A minibinder for an Acinetobacter Fic/DOC family protein

The target is a Fic/DOC family protein from Acinetobacter, possibly a single domain of it.

Target sequence: MDDKLEFYLDAKDILSQPTSCQAQGDYKKALEKEITEHRIAKMEISPLRGNYDLDHLSKIHEKIFEHIYDWAGEVRLDDISKRAIDPNGNYEIGHFLDKNLIPDELNKFSQAVKEKDHLKGLDKDQFVQEFTQLYAKLNEAHPFEEGNGRAAKLMMNQLANDAGYTMVYSKVAVSDWILCV

Starting binder sequence: MTDKELEELVSLADVLFNDFKDSLDKAKARQFFQFIKKTLNDIYPSVKDNPKILKLHNKLYRKVEKALQ

Structure prediction before any mutation:
């Protein structure tokens, strides 16, 4: 059935800055969570194929968020900064890629994946090194207003699985780092 | 809650229902249908006086109840 090699991924190795989540539950947030988690689970079983470019990532994002965000699959119009609290409680502000650079950076990302033969044929240490670098670049681009983490994770899961690896996520304690969903 | 917010909630609940109505995971689907039913019951006092939203609410409620039978 599944003969892929497992590898360990820590959120701190793919994020340029700490991320915190302060989501408050209400009916809308609860419904959005359940819908998106279901759609993500379906795509993990039946992946949406593509060329690891902006079009591919945008279609994944659209499939997760259609009927939830009216801008699902659309690249953001504004620059974004994120507020984060590190494990010591210190307050940081991080910035994502300039929105005007997003198309070129995603084209470079796609080309890098292609040039590296989709990370196939690498031993575990080589794979993790290359995978972590690609994933960090994808996260820095942050092309959408919301839902970037979930869309990127699905696309990177597809890359890993096709290369013969299963990504195993570390538990992220509240006192360390939290990957917002 | 405003009428716009109420309509958005009913719309999202309908999305959740449609995503799970043909699911092979029947136990998980039933959990979500019960959650939708609870949500619709909770907002009913707020929607009952708006005919447009009430129509959407009642239509979804009937679909959910049928699926829970």
């Amino acid at each position: 059935m599944d003969d892929k090699l497992e590898f360990y991924l820590d959120a701190k190795d793919i994020l340029s800055q700490p991320t915190s989540c302060q989501a408050q539950g209400d009916y809308k947030k609860a419904l959005e969570k359940e819908i998106t988690e279901h759609r993500i689970a379906k795509m993990e079983i039946s992946p949406l194929r593509g060329n690891y470019d902006l079009d591919h990532l945008s279609k994944i994002h659209e499939k997760i968020f259609e009927h939830i965000y009216d801008w699902a699959g659309e690249v953001r119009l504004d620059d974004i900064s994120k507020r984060a609290i590190d494990p010591n409680g210190n307050y940081e502000i991080g910035h994502f890629l300039d929105k005007n650079l997003i198309p070129d950076e995603l084209n470079k990302f796609s080309q890098a994946v292609k040039e590296k033969d989709h990370l196939k044929g690498l031993d575990k240490d080589q794979f993790v090194q290359e995978f972590t670098q690609l994933y960090a670049k994808l996260n820095e681009a942050h092309p959408f207003e919301e839902g970037n983490g979930r869309a990127a994770k699905l696309m990177m899961n597809q890359l890993a699985n096709d290369a013969g690896y299963t990504m195993v996520y570390s538990k992220v304690a509240v006192s360390d780092w939290i990957l917002c969903v | 809650m405003t009428d716009k917010e109420l309509e958005e909630l009913v719309s999202l609940a309908d999305v959740l229902f449609n995503d799970f109505k043909d699911s092979l995971d029947k136990a998980k689907a039933r959990q979500f249908f019960q959650f939708i039913k609870k949500t619709l019951n909770d907002i009913y006092p707020s929607v009952k006086d708006n005919p447009k939203i009430l129509k959407l609410h009642n239509k979804l409620y009937r679909k959910v109840e049928k699926a829970l039978q």

Every structure here is computed, and so is every verdict on whether a change helps binding, hurts it or leaves it alone.

The first design makes the swap D19Y in the binder's first helix. D19 forms a salt bridge with target R39, lies against target H38 and shares a backbone hydrogen bond with it. Due to D19Y, the predicted interaction is undermined, and the starting binder remains the working design. The variant cannot be placed reliably on the target. Tyrosine is bulky and uncharged, so the likely cost is the pairing with the positive R39.

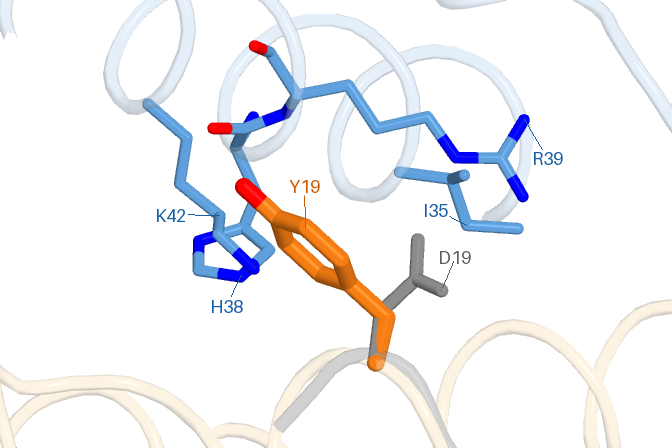
D19Y overlaid on the earlier pose near target I35, H38, R39 and K42, with the old side chain gray, the new one orange and target residues blue. These views use one predicted model apiece and draw its polar contacts as dashes; the text counts only contacts that most of the models share.

The next design combines L9F and D19R. L9, also in the first helix, rests on target Y27, K28 and L31, while D19 pairs with R39. Predicted binding after these swaps is reduced, and neither is kept. No dependable binding mode emerges. Arginine would set a positive charge beside R39, and phenylalanine may crowd the leucine's site, but their effects cannot be separated.

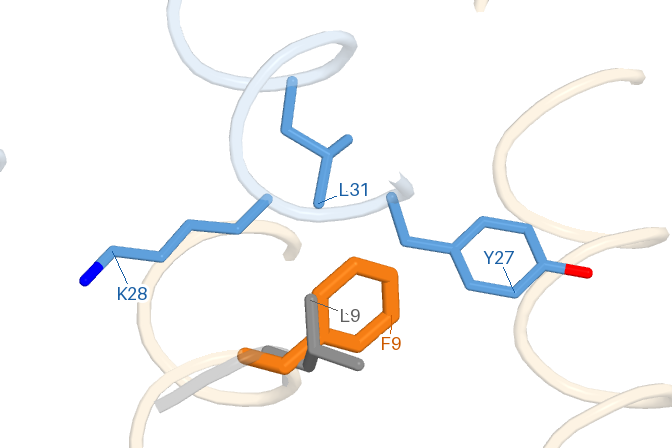
L9F overlaid on the earlier pose, with target Y27, K28 and L31.

L16W replaces a first-helix leucine that lies against target E34 and I35. The resulting binder is predicted to be looser than the working design, and the swap is dropped. Its position on the target is uncertain, though a plausible reading is that tryptophan is too large to fit between the facing helices.

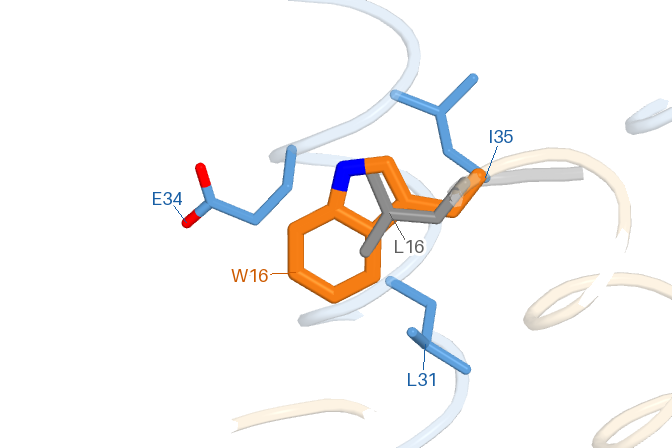
L16W overlaid on the earlier pose, with target L31, E34 and I35.

V15T changes the neighboring binder residue, which touches target I35 and H67. The binder bearing V15T is predicted to stick better and becomes the working design. T15 keeps both partners, while D19 no longer lies against H38. Threonine has nearly the shape of valine with a hydroxyl in place of a methyl, which may suit a partly polar spot beside a histidine. No new hydrogen bond appears, however, so the contacts do not explain the gain.

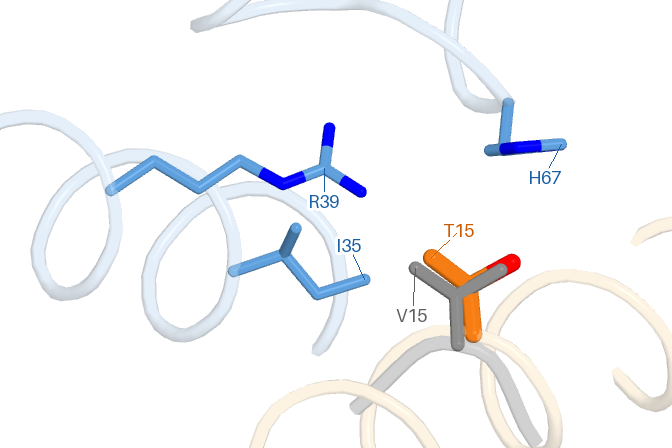
V15T with target I35, R39 and H67.

D19G removes the binder side chain that bridges to target R39. Predicted affinity after D19G stands far below that of the working design, which keeps its aspartate. The model finds no convincing placement. Glycine gives up the charge and also favors a flexible backbone, so it probably weakens the first helix as well as the contact.

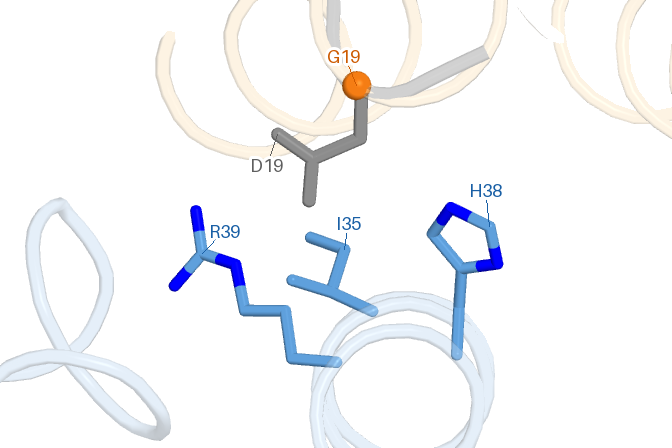
D19G overlaid on the earlier pose, with target I35, H38 and R39.

L9V and T15W come together in the next design. Binder L9 now sits on target Y27 and K28, and T15 on I35 and H67. As a variant of the working design, this is a much weaker binder in the prediction, and both swaps are discarded. It has no well-defined pose. Valine may fall short of the surface that leucine reaches, and tryptophan may overfill the threonine's site. Either could be responsible.

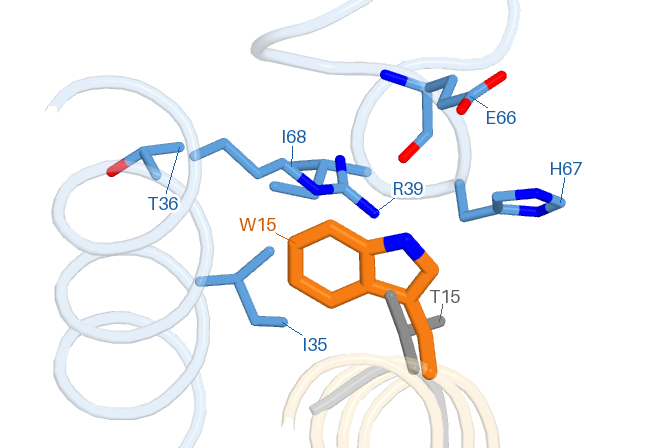
T15W overlaid on the earlier pose, with target I35, T36, R39, E66, H67 and I68.

L16V shortens a binder leucine that at this stage touches target L31, E34 and I35. Due to L16V, the modelled interaction is weakened, so the working design stays as it is. The new contacts cannot be read with confidence. Valine branches close to the backbone and is a poorer helix former than leucine, which may matter more than its smaller size.

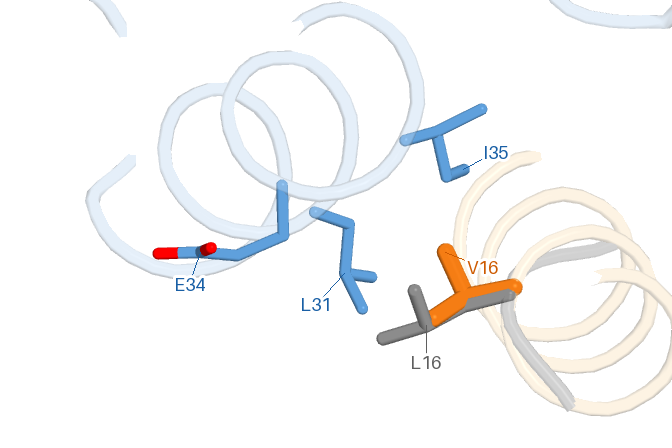
L16V overlaid on the earlier pose, with target L31, E34 and I35.

F35Y adds a hydroxyl to a ring in the binder's second helix that rests on target A30 and L31. Binding after F35Y is expected to fall, and the phenylalanine stays. The variant does not dock convincingly. A30 and L31 have nonpolar side chains, so the hydroxyl may be pressed against a surface that offers it no hydrogen bond.

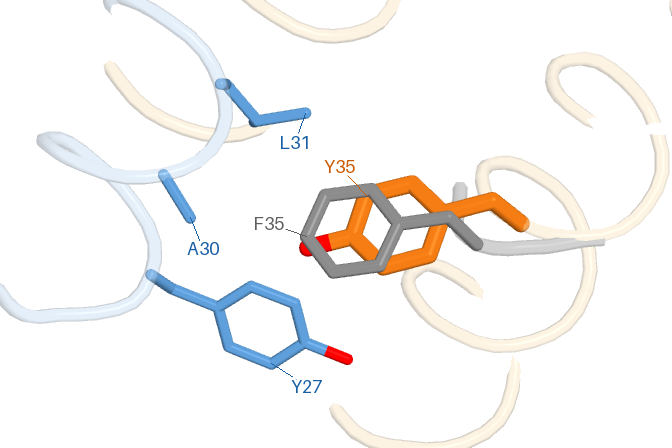
F35Y with target Y27, A30 and L31.

L56E alters a leucine in the binder's third helix that has no lasting contact with the target. The resulting binder is predicted to be about as tight as the working design, and the swap is not adopted. E56 also stays clear of the target, which probably explains why so large a chemical change matters so little.

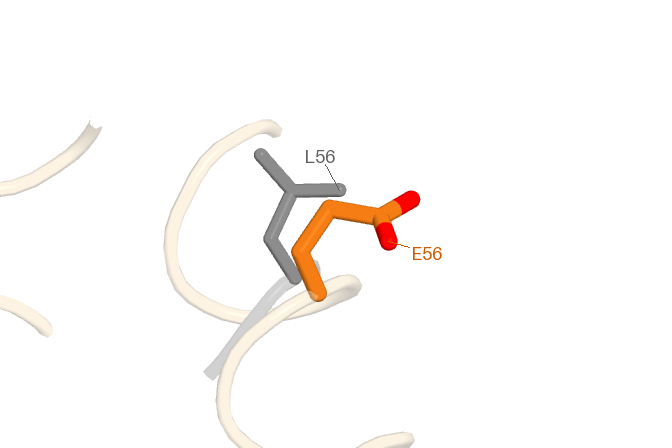
L56E, with no target residue close enough to be drawn.

The next design pairs E8A with F35L. Binder E8, in the first helix, forms a salt bridge with target K28, and F35 covers A30 and L31. The binder bearing both swaps is predicted to stick far worse, and neither goes forward. No reliable complex is found. Alanine cannot make the salt bridge and leucine offers less flat nonpolar surface than phenylalanine, so both may contribute.

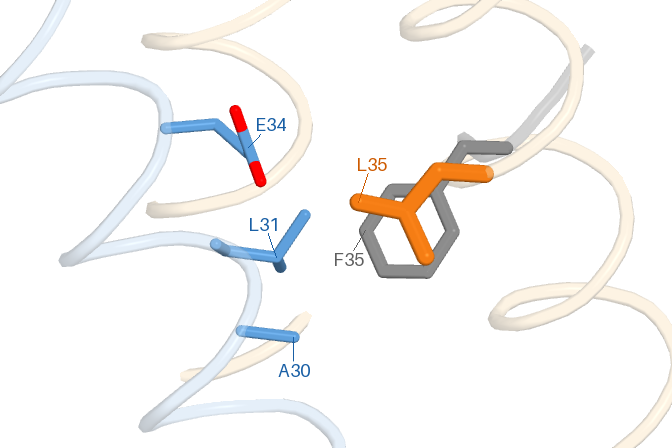
F35L with target A30, L31 and E34.

L16A and N58K are tried together. Binder L16 touches target L31, E34 and I35, whereas N58, in the third helix, makes no regular contact. Predicted affinity after these swaps stands far above that of the working design, and both are carried forward. The binder shifts on the target, with A16 touching only I35 and K58 reaching target Y8. Binder L12 trades I68 for I35, F20 gains E34, and F32 gains L31. Alanine is small and, unlike valine, a strong helix former, so it may let the helix settle closer. The new lysine contact could also be responsible, since neither swap is tested alone.

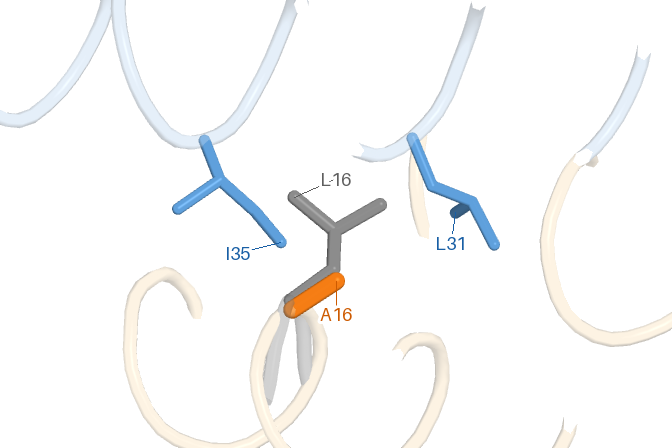
L16A with target L31 and I35, the old binder overlaid on the new pose.

F32M replaces a second-helix ring that lies on target L31 and E34. As a variant of the working design, F32M is a stronger binder in the prediction, and it takes over that role. The pose moves again, and M32 touches only E34. Binder K37 loses a salt bridge with target D13, and binder Y44 and L54 leave target L9 and L5. These losses do not account for an improvement, although a flexible methionine may fit beside E34 more easily than a rigid ring.

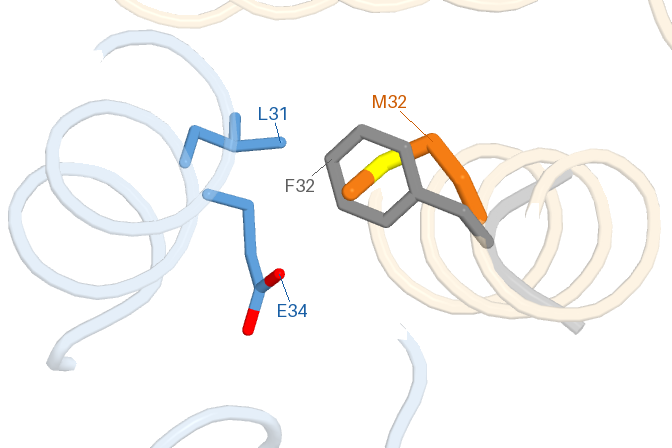
F32M with target L31 and E34, the old binder overlaid on the new pose.

The next design carries L12I, T15I, K38A and T39I. In the binder's first helix, L12 touches target K28, L31, E32 and I35, and T15 touches I35 and H67. In the second, T39 rests on Y27 and K38 has no consistent partner. With these swaps, the predicted interaction is essentially undisturbed, and none is retained. The pose shifts, but I12 and I15 keep the same partners and A38 remains free. Binder I39 and M32 gain target L31, and E8 bridges to target K28. The added contacts bring no net benefit, perhaps because gains and costs cancel.

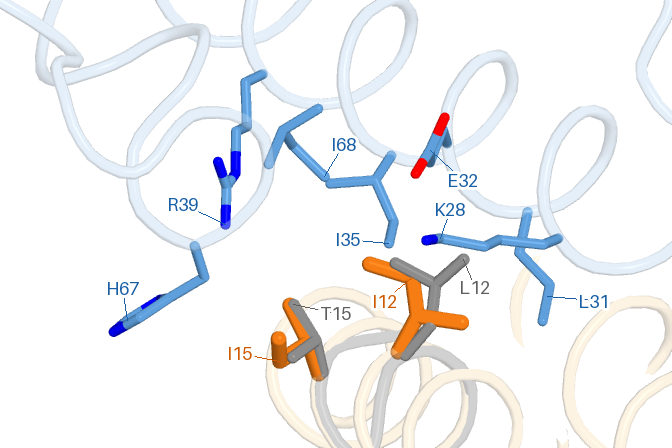
L12I and T15I with target K28, L31, E32, I35, R39, H67 and I68, the old binder overlaid on the new pose.

L12I is then paired with L24G. Binder L12 again starts on target K28, L31, E32 and I35, while L24 sits in a loop without a stable target contact. Predicted binding after these swaps is about unchanged, and the working design stands. I12 keeps the leucine's partners and G24 finds none. Binder E8 bridges to target K28, M32 reaches L31, and binder K38 hydrogen bonds to Y27. Leucine and isoleucine appear to cover this patch about equally well.

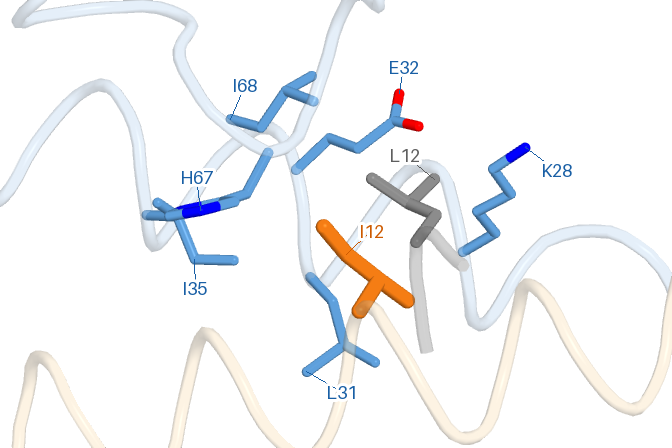
L12I with target K28, L31, E32, I35, H67 and I68.

D19Q changes the binder aspartate that holds a salt bridge with target R39 and a backbone hydrogen bond with H38. The resulting binder is predicted to be looser than the working design and is set aside. Q19 lies against I35 and H38 and hydrogen bonds to H38, R39 and the backbone of I35, while binder T15 loses H67. Neutral hydrogen bonds apparently do not replace the charge pair, a reading that fits every replacement tried at this position.

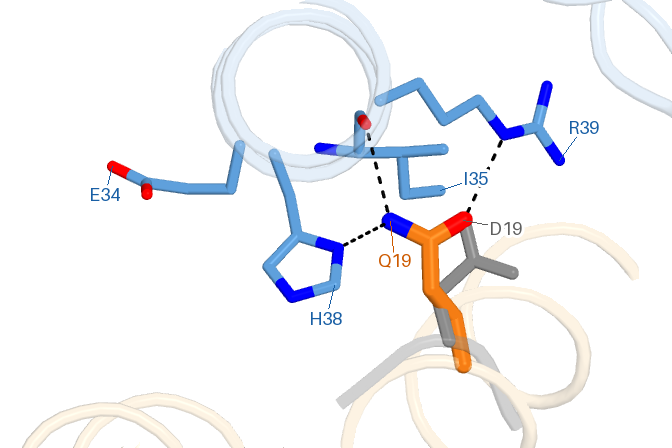
D19Q with target E34, I35, H38 and R39.

I43L alters a second-helix residue with no persistent target contact. The binder bearing I43L is predicted to stick about as well as the working design, which is left unchanged. L43 makes no regular contact either, so this exchange of similar side chains probably has little to act on in this pose.

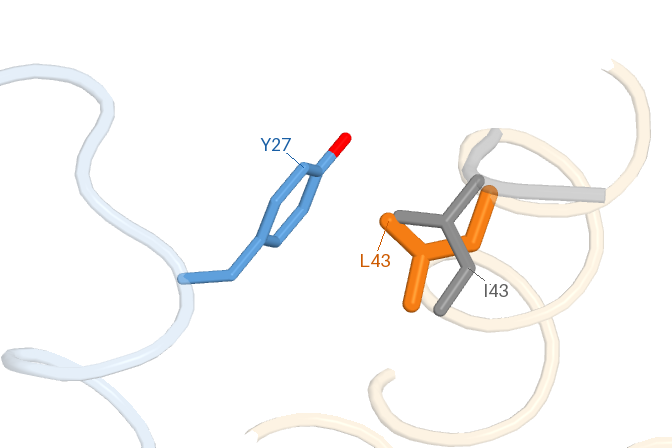
I43L with target Y27.

Another design combines L12I, D42S, I43L and R62K. Binder L12 touches target K28, L31, E32 and I35, and D42, in the second helix, lies against Y27 and hydrogen bonds to it. Neither I43 nor the third-helix R62 has a lasting partner. Predicted affinity after these swaps stands above that of the working design, and all are kept.

The binder moves so that I12 rests on target L31 and I68. S42 stays against Y27, hydrogen bonds to the backbone of target P18 and makes a backbone hydrogen bond with Q24. L43 now touches Q24, while K62 remains free. Binder M1 gains C21, L9 trades Y27 for Q24, and E8 bridges to target K28. A small serine may let the second helix approach the target loop around P18. That is consistent with L12I and I43L making little difference earlier, but no design isolates D42S.

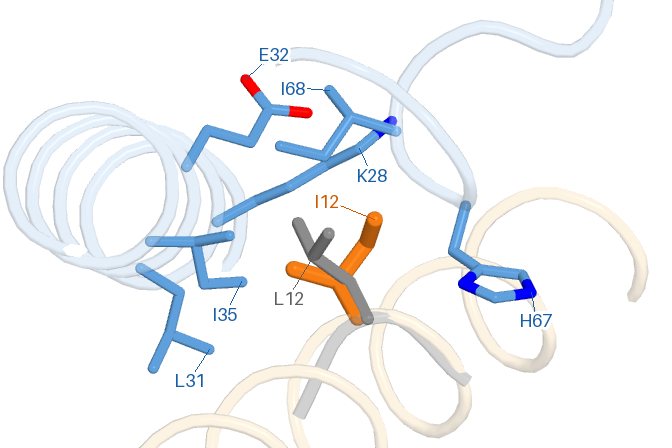
L12I with target K28, L31, E32, I35, H67 and I68, the old binder overlaid on the new pose.

This last design is the best overall, with a confidently modelled interface and far better predicted binding than the start. It carries L12I, V15T, L16A, F32M, D42S, I43L, N58K and R62K.

Final binder sequence: MTDKELEELVSIADTAFNDFKDSLDKAKARQMFQFIKKTLNSLYPSVKDNPKILKLHKKLYKKVEKALQ

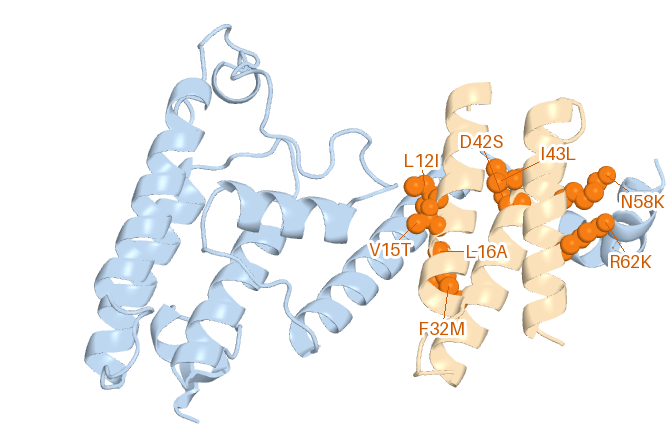
The final complex, with the target pale blue, the binder pale orange and side chains that differ from the start as orange spheres.

The predictions favor a binder whose first two helices cover the target's Y27, A30, L31 and I35, with charge pairs on either side. The clearest requirement is aspartate at binder position 19, facing target R39. Glutamate at 8 pairs with target K28, though its value is not tested separately. Between them, the favored residues are leucine at 9, leucine or isoleucine at 12, a compact threonine at 15 and, as introduced alongside lysine at 58, alanine at 16. That lysine ends up against target F7.

On the second helix, the predictions favor methionine at 32 beside target E34 and phenylalanine at 35 over Y27, A30 and L31. Serine at 42 and leucine at 43, near target P18 and Q24, are supported only as part of a combination. The changes to avoid are removing the negative charge at 19, placing tryptophan or valine at 16, and adding a hydroxyl to the ring at 35. Designs with tryptophan at 15, phenylalanine or valine at 9, or leucine at 35 also fare worse, though each carries a second swap. Extra contacts alone do not reliably improve predicted binding.